Let's begin with the starting design, an 85-residue minibinder set against an alpha-L-rhamnosidase C-terminal domain-containing protein from Nocardia.

The target sequence: MHQVERGATTIWETWDAYDDHGRGKGSHNHYAFGAVAQWLIEGIVGISPAEPGYRVVRVQPLVGGGITHAAATITTPFGRARSSWRLHGDRVELEVTIPPGATGDVRLGDGRAERVGSGAHGFEWKTG

The starting design: HEDEEEIEELLRRYASILSFSVELEFPKGKSLEIEFAVLRSKSGRIYYYLKVRLTDGEYEFFIPEEEFDPEAVIRFLKKIIRALQ

The binder's first strand ran alongside the target strand spanning Thr68 to Thr75, joined by backbone hydrogen bonds. Its two helices and the face of its sheet lay around the target's helical stretch from Asn29 to Val45. The structures here were modeled rather than measured, so take every effect on binding as a prediction.

Each step altered the parent sequence, meaning the best design up to that point. Residues belong to the binder unless I assign them to the target.

## Step 1: E2F, S16G, S21I

The predicted affinity of the E2F, S16G, S21I variant came out ahead of the starting design's. Near the N-terminus, Glu2 had made no lasting contact, whereas Phe2 lay against target Tyr31 and Ala35, plausibly covering nonpolar surface. Gly16 loosened a loop contact with target Pro77, and Ile21 kept the backbone bond to target Thr73. The binder also repositioned, and Arg13 gained a hydrogen bond to target Gln38. No substitution could be credited alone, and all three went into the new parent sequence.

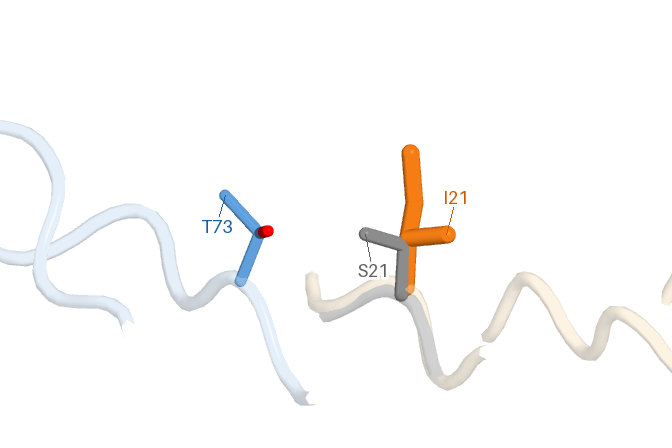
S21I beside target Thr73, with the old side chain gray, the new one orange and target residues blue. Throughout, dashed lines are the polar contacts of just the one model drawn; the text follows the consensus of the predictions, so the two can differ.

## Step 2: F26H, F62Y

It seemed from the models that the F26H, F62Y variant bound far less strongly than the parent sequence. Phe26, in the first strand, had rested on target Ile67, but histidine only grazed target Gly66 and Thr68. In the fourth strand, Tyr62 lost phenylalanine's contacts with target Met1 and Gln3, and the binder shifted. Either more polar ring may have been the problem, and both were dropped.

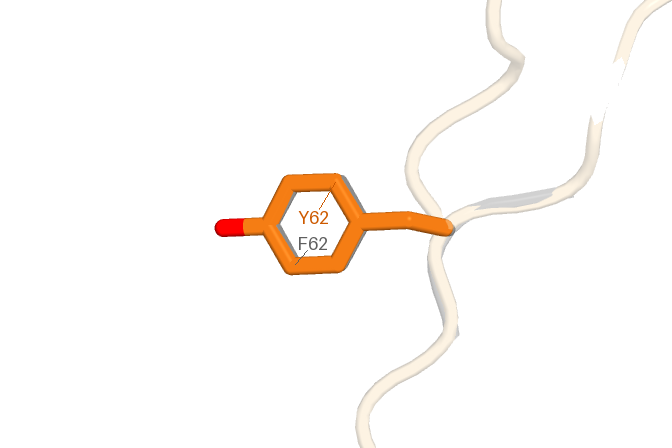
F62Y, with the old binder laid onto the new pose and no target residue close enough to draw.

## Step 3: L18A, L77M

Once L18A and L77M were made, the binder was expected to grip the target much more loosely. Position 18, in the first strand, traded target Ala17 for Trp15, while Met77 in the second helix still met target Trp39. Elsewhere, Ile7 and Leu11 left target His28, and Arg13 lost target Gln38. Shrinking Leu18 may have unsettled the fit, though the contacts gave no clear cause. The parent sequence stayed.

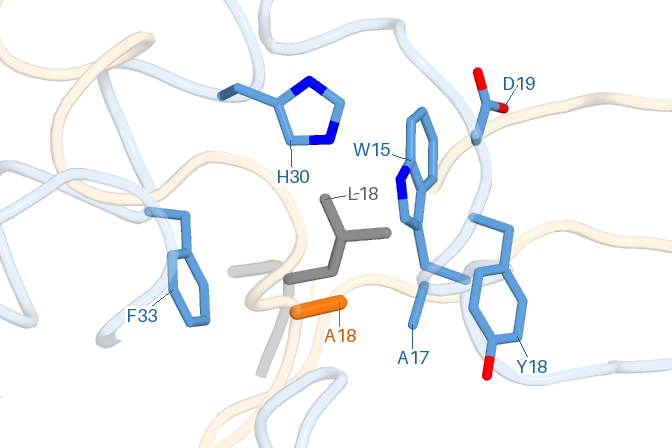
L18A near target Trp15, Ala17, His30 and Phe33.

## Step 4: I17V, P27K

The I17V and P27K substitutions enhanced predicted affinity. In the loop before the first strand, Val17 kept target Gly53 and Tyr54, gave up target His30, Ile74 and Thr76, and picked up target Phe33. At the strand's other end, Pro27 had simply leaned on target Thr68, whereas Lys27 added a backbone hydrogen bond with target Gly66. Proline lacks an amide hydrogen, so replacing it may have extended the strand pairing. The two were not separated, and both joined the parent sequence.

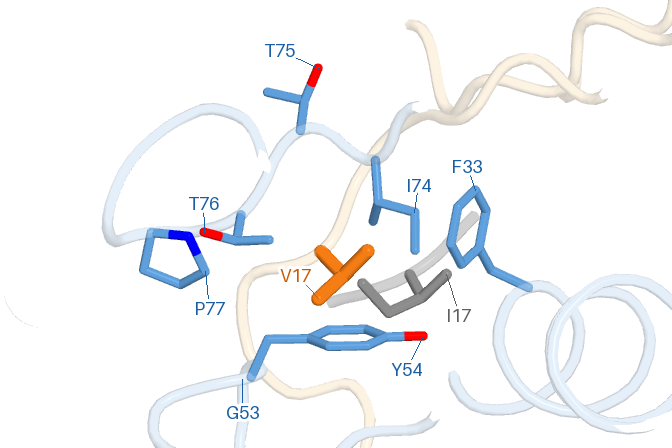
I17V among target Phe33, Gly53, Tyr54, Ile74 and Thr76.

## Step 5: L18K, S19G, F36L

Bearing L18K, S19G and F36L, the binder bound with essentially unchanged predicted strength. Gly19 lost serine's side-chain hydrogen bond to target Thr75 but kept the backbone one. Lys18 reached target Ala17 and also paired with target Thr75. In the second strand, Leu36 covered target Phe33 and Val36 as phenylalanine had, suggesting that an aromatic ring was optional. None was kept.

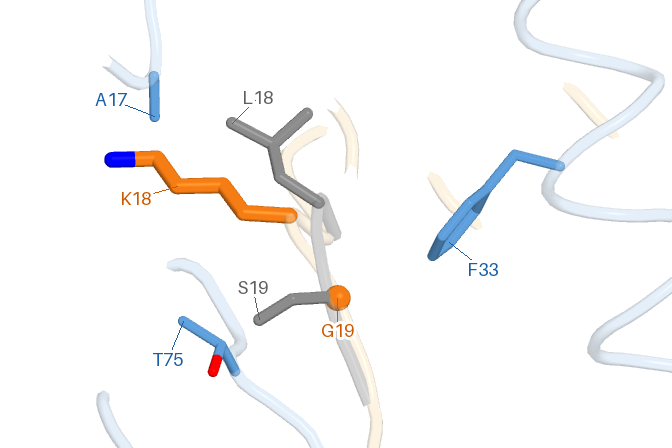
L18K and S19G near target Ala17, Phe33 and Thr75, with the old binder laid onto the new pose.

## Step 6: I7Q, E25D

Set against the parent sequence, the computed affinity of the I7Q, E25D variant came out even. Gln7, in the first helix, still touched target Tyr31. Asp25 preserved glutamate's hydrogen bonds to target Thr68 and His69 and its salt bridge to target Arg86, so a shorter acid apparently sufficed. The parent sequence remained.

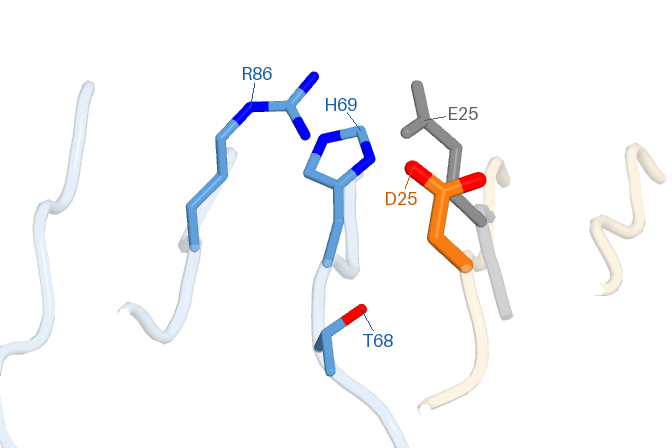
E25D beside target Thr68, His69 and Arg86.

## Step 7: I7Q, S19G

The I7Q, S19G variant seemed, in the models, to bind about as strongly as the parent sequence. Gln7 again met target Tyr31, and Gly19 held target Thr75 through its backbone, now joined by Leu18. The serine hydroxyl therefore looked dispensable, but neither substitution was adopted.

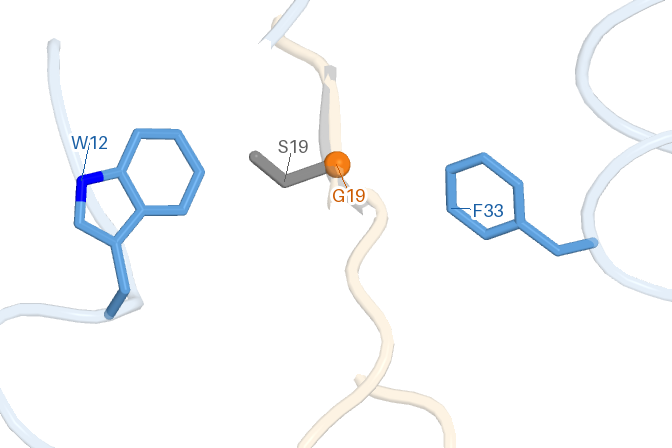
S19G near target Trp12 and Phe33, with the old binder laid onto the new pose.

## Step 8: L10K, E66R

With L10K and E66R made, the predicted grip was looser. Like leucine, Lys10 lay along target Tyr31, Gly34 and Ala35 from the first helix. It also hydrogen-bonded to target Gln38, while Arg13 lost its own bond to that residue, so the two may have competed. Loop position 66 had no lasting contact either way, though its charge reversal could have mattered. Both were discarded.

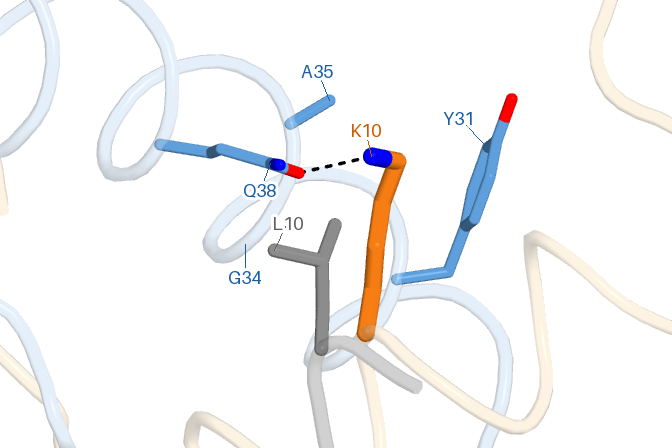
L10K against target Tyr31, Gly34, Ala35 and Gln38.

## Step 9: L11E, E25D, V38I

The L11E, E25D and V38I substitutions sharply reduced modeled affinity. Leu11, in the first helix, had nestled against target His30 and Tyr31. Glutamate let go of both, the binder moved, and Phe2 and Ile7 also left target Tyr31. Asp25 kept its contacts, while Ile38 in the second strand retained target Phe33 and added target Asn29. With E25D tolerated earlier, I suspect the charge at position 11, though it was not isolated. Nothing was carried forward.

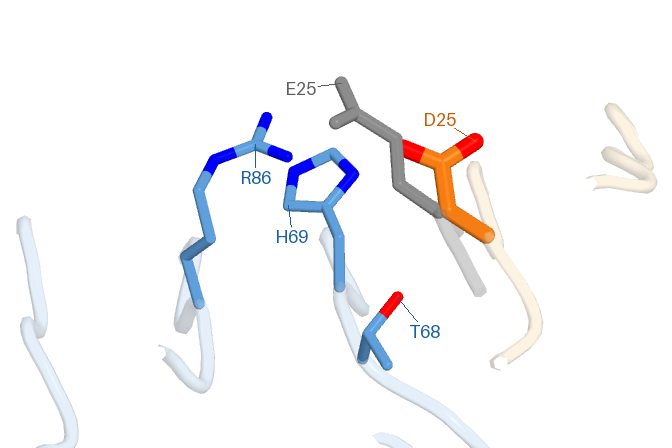
E25D with target Thr68, His69 and Arg86.

## Step 10: F20Q, I74V

Carrying F20Q and I74V, the binder was predicted to bind far less strongly. From the first strand, Phe20 had filled a hydrophobic pocket of target Phe33, Ala37, Leu40, Ile41 and Ile74. The binder's own Ile74, in the second helix, had met target Val36 and Trp39. Neither replacement kept a stable contact, and the binder shifted. Polar glutamine in that greasy pocket was the likelier cause, and the pair was dropped.

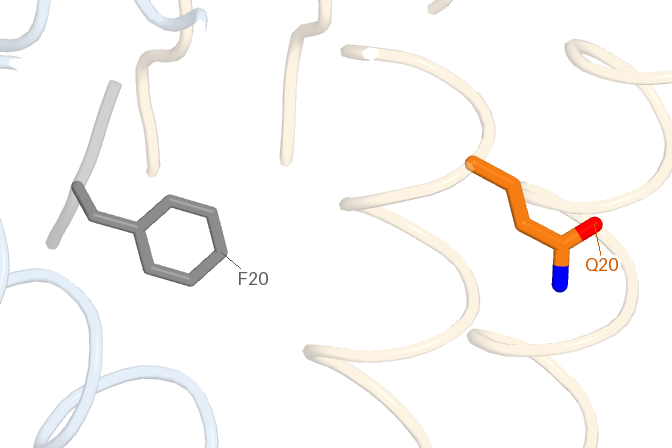
F20Q, with the old binder laid onto the new pose and no target residue near enough to show.

## Step 11: R12K, Y14F, E67Q

The computed affinity of the R12K, Y14F, E67Q variant came out behind the parent sequence's. Lys12 still touched target Pro52, and loop position 67 stayed off the interface. In the first helix, Phe14 kept tyrosine's packing, including target Ala37, Pro49 and Tyr54, but had no hydroxyl to offer target Glu42. That missing hydrogen bond was a plausible cause, and the parent sequence stood.

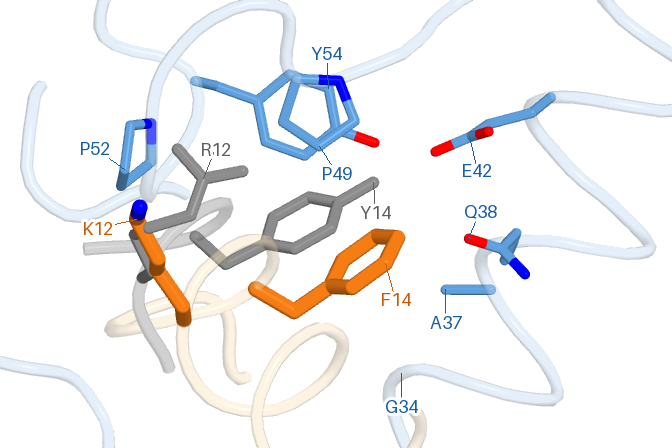
Y14F and R12K near target Gln38, Glu42, Pro49, Pro52 and Tyr54.

## Step 12: S19E, K78Y

It appeared that the modeled S19E, K78Y variant bound less strongly than the parent sequence. Glu19 retained serine's hydrogen bonds with target Thr75, and Tyr78 lay on target Trp39 from the second helix, as lysine had. Val22 lost target Val45, but the contacts did little to explain the result. Neither was kept.

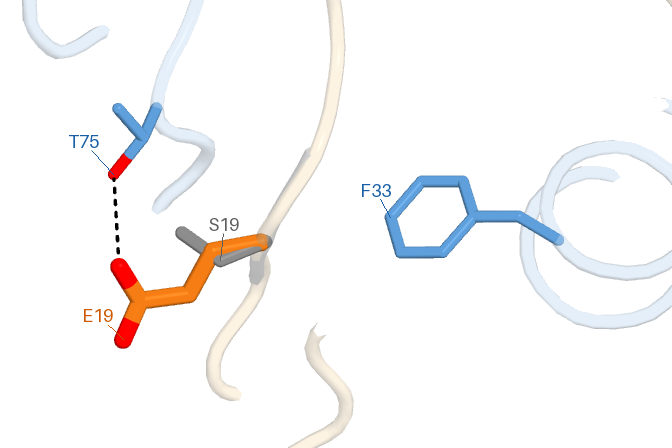
S19E near target Phe33 and Thr75, with the old binder laid onto the new pose.

## Step 13: H1R, F61M

After H1R and F61M, the binder was expected to grip about as tightly as the parent sequence. The first residue had no lasting contact in either form, and Met61 in the fourth strand gave up only a glancing touch on target Val4. Both positions seemed peripheral, and the parent sequence was retained.

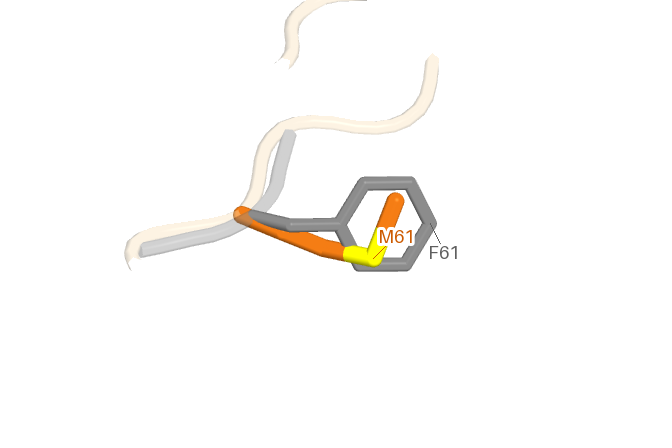
F61M, with the old binder laid onto the new pose and no target residue within drawing distance.

## Step 14: R13E, F36Y, E71M

The R13E, F36Y and E71M substitutions greatly reduced predicted affinity. Arg13 had tied the first helix to target Gln38, Pro49 and Gly53 and formed a salt bridge with target Glu42. Glu13 lost all of this, and the binder repositioned. Tyr36 still met target Phe33 and Val36, and position 71 stayed clear. Repulsion from target Glu42 was the natural reading, although the other substitutions could have contributed. All were discarded.

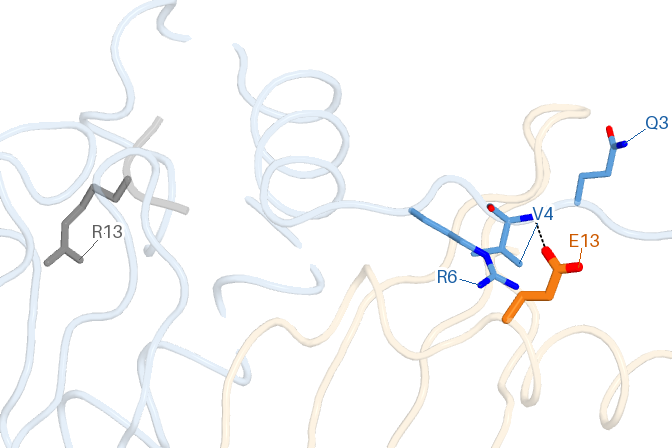
R13E near target Gln3, Val4 and Arg6, with the old binder laid onto the new pose.

## Step 15: I21V, E66F, D69M

Bearing I21V, E66F and D69M, the binder bound less strongly in the predictions. Val21 kept the backbone bond to target Thr73, and loop positions 66 and 69 had no lasting contact before or after. Arg13 lost target Gln38 and Val17 lost target Gly53, hinting at an indirect effect that the local contacts did not explain. The parent sequence stayed.

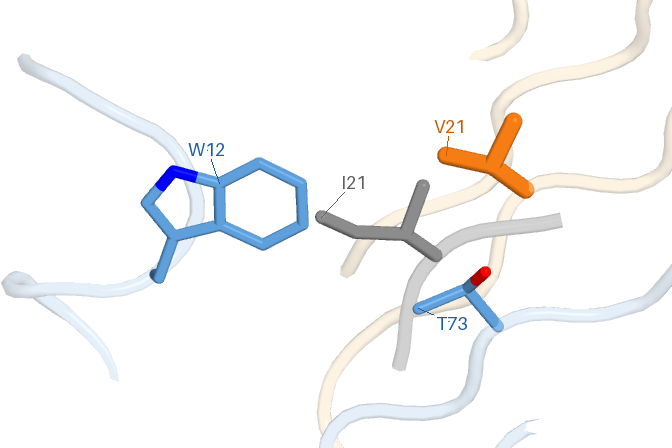
I21V near target Trp12 and Thr73.

## Step 16: L24V, F76P, K78T

The predicted affinity of the L24V, F76P, K78T variant came out far behind. In the first strand, Val24 exchanged leucine's contacts with target Ile44 and Ala70 for target Ile67. Thr78 scarcely reached target Trp39, and the binder shifted. Position 76 newly met target Trp15, but proline tends to break helices and may have distorted the second one. Any of the three could have hurt, and none was kept.

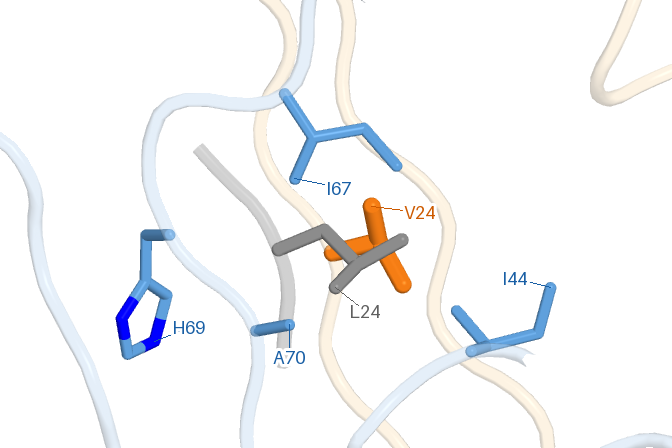
L24V among target Ile44, Ile67, His69 and Ala70.

## Step 17: E66D, R75Y

The E66D, R75Y variant seemed, by computation, to bind about as strongly as the parent sequence. Neither the loop position nor the second-helix position held the target, before or after. Asp66 kept the negative charge that Arg66 and Phe66 had removed, though accompanying substitutions obscured whether that mattered. The parent sequence was unchanged.

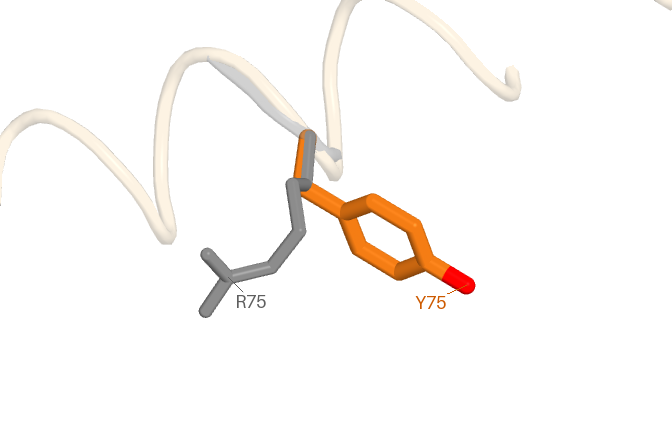
R75Y, with the old binder laid onto the new pose and no target residue close enough to appear.

## What this target wants

The best design came from step 4 and carried E2F, S16G, I17V, S21I and P27K. It was predicted to bind far better than the starting design, with a confidently modeled interface.

The final sequence: HFDEEEIEELLRRYAGVLSFIVELEFKKGKSLEIEFAVLRSKSGRIYYYLKVRLTDGEYEFFIPEEEFDPEAVIRFLKKIIRALQ

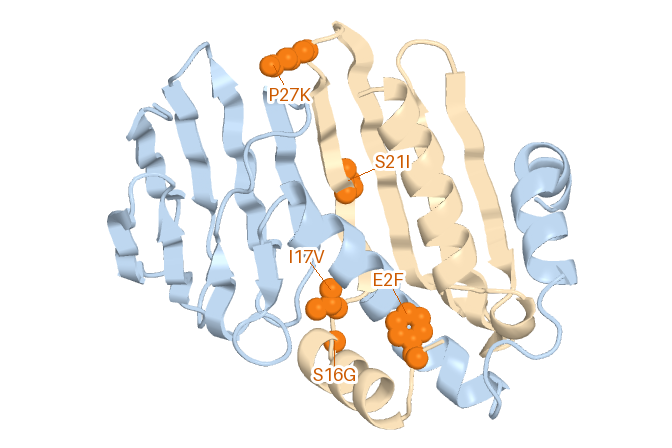
The final complex, with the target pale blue, the binder pale orange and side chains that differ from the start as orange spheres.

Remember that substitutions came in groups, so each position's role is an inference. The predictions favored a first strand paired along the target's edge, with a residue other than proline at 27 to reach target Gly66. They favored large hydrophobic side chains at 20, 24 and 26, and accepted either acid at 25, opposite target Arg86.

Around the first helix, they favored Phe2, Leu10 and Leu11 against target Tyr31, with the positive charge of Arg13 and the hydroxyl of Tyr14 serving target Glu42. The second helix covered target Trp39, and the best design kept Ile74, Leu77 and Lys78 there. Positions 1, 7, 61 and 75 looked tolerant, as did glycine at 19 and leucine at 36.

Finally, the predictions argued against acids at 11 or 13, polar replacements at 20 or 26, much smaller side chains at 18, and proline within the second helix.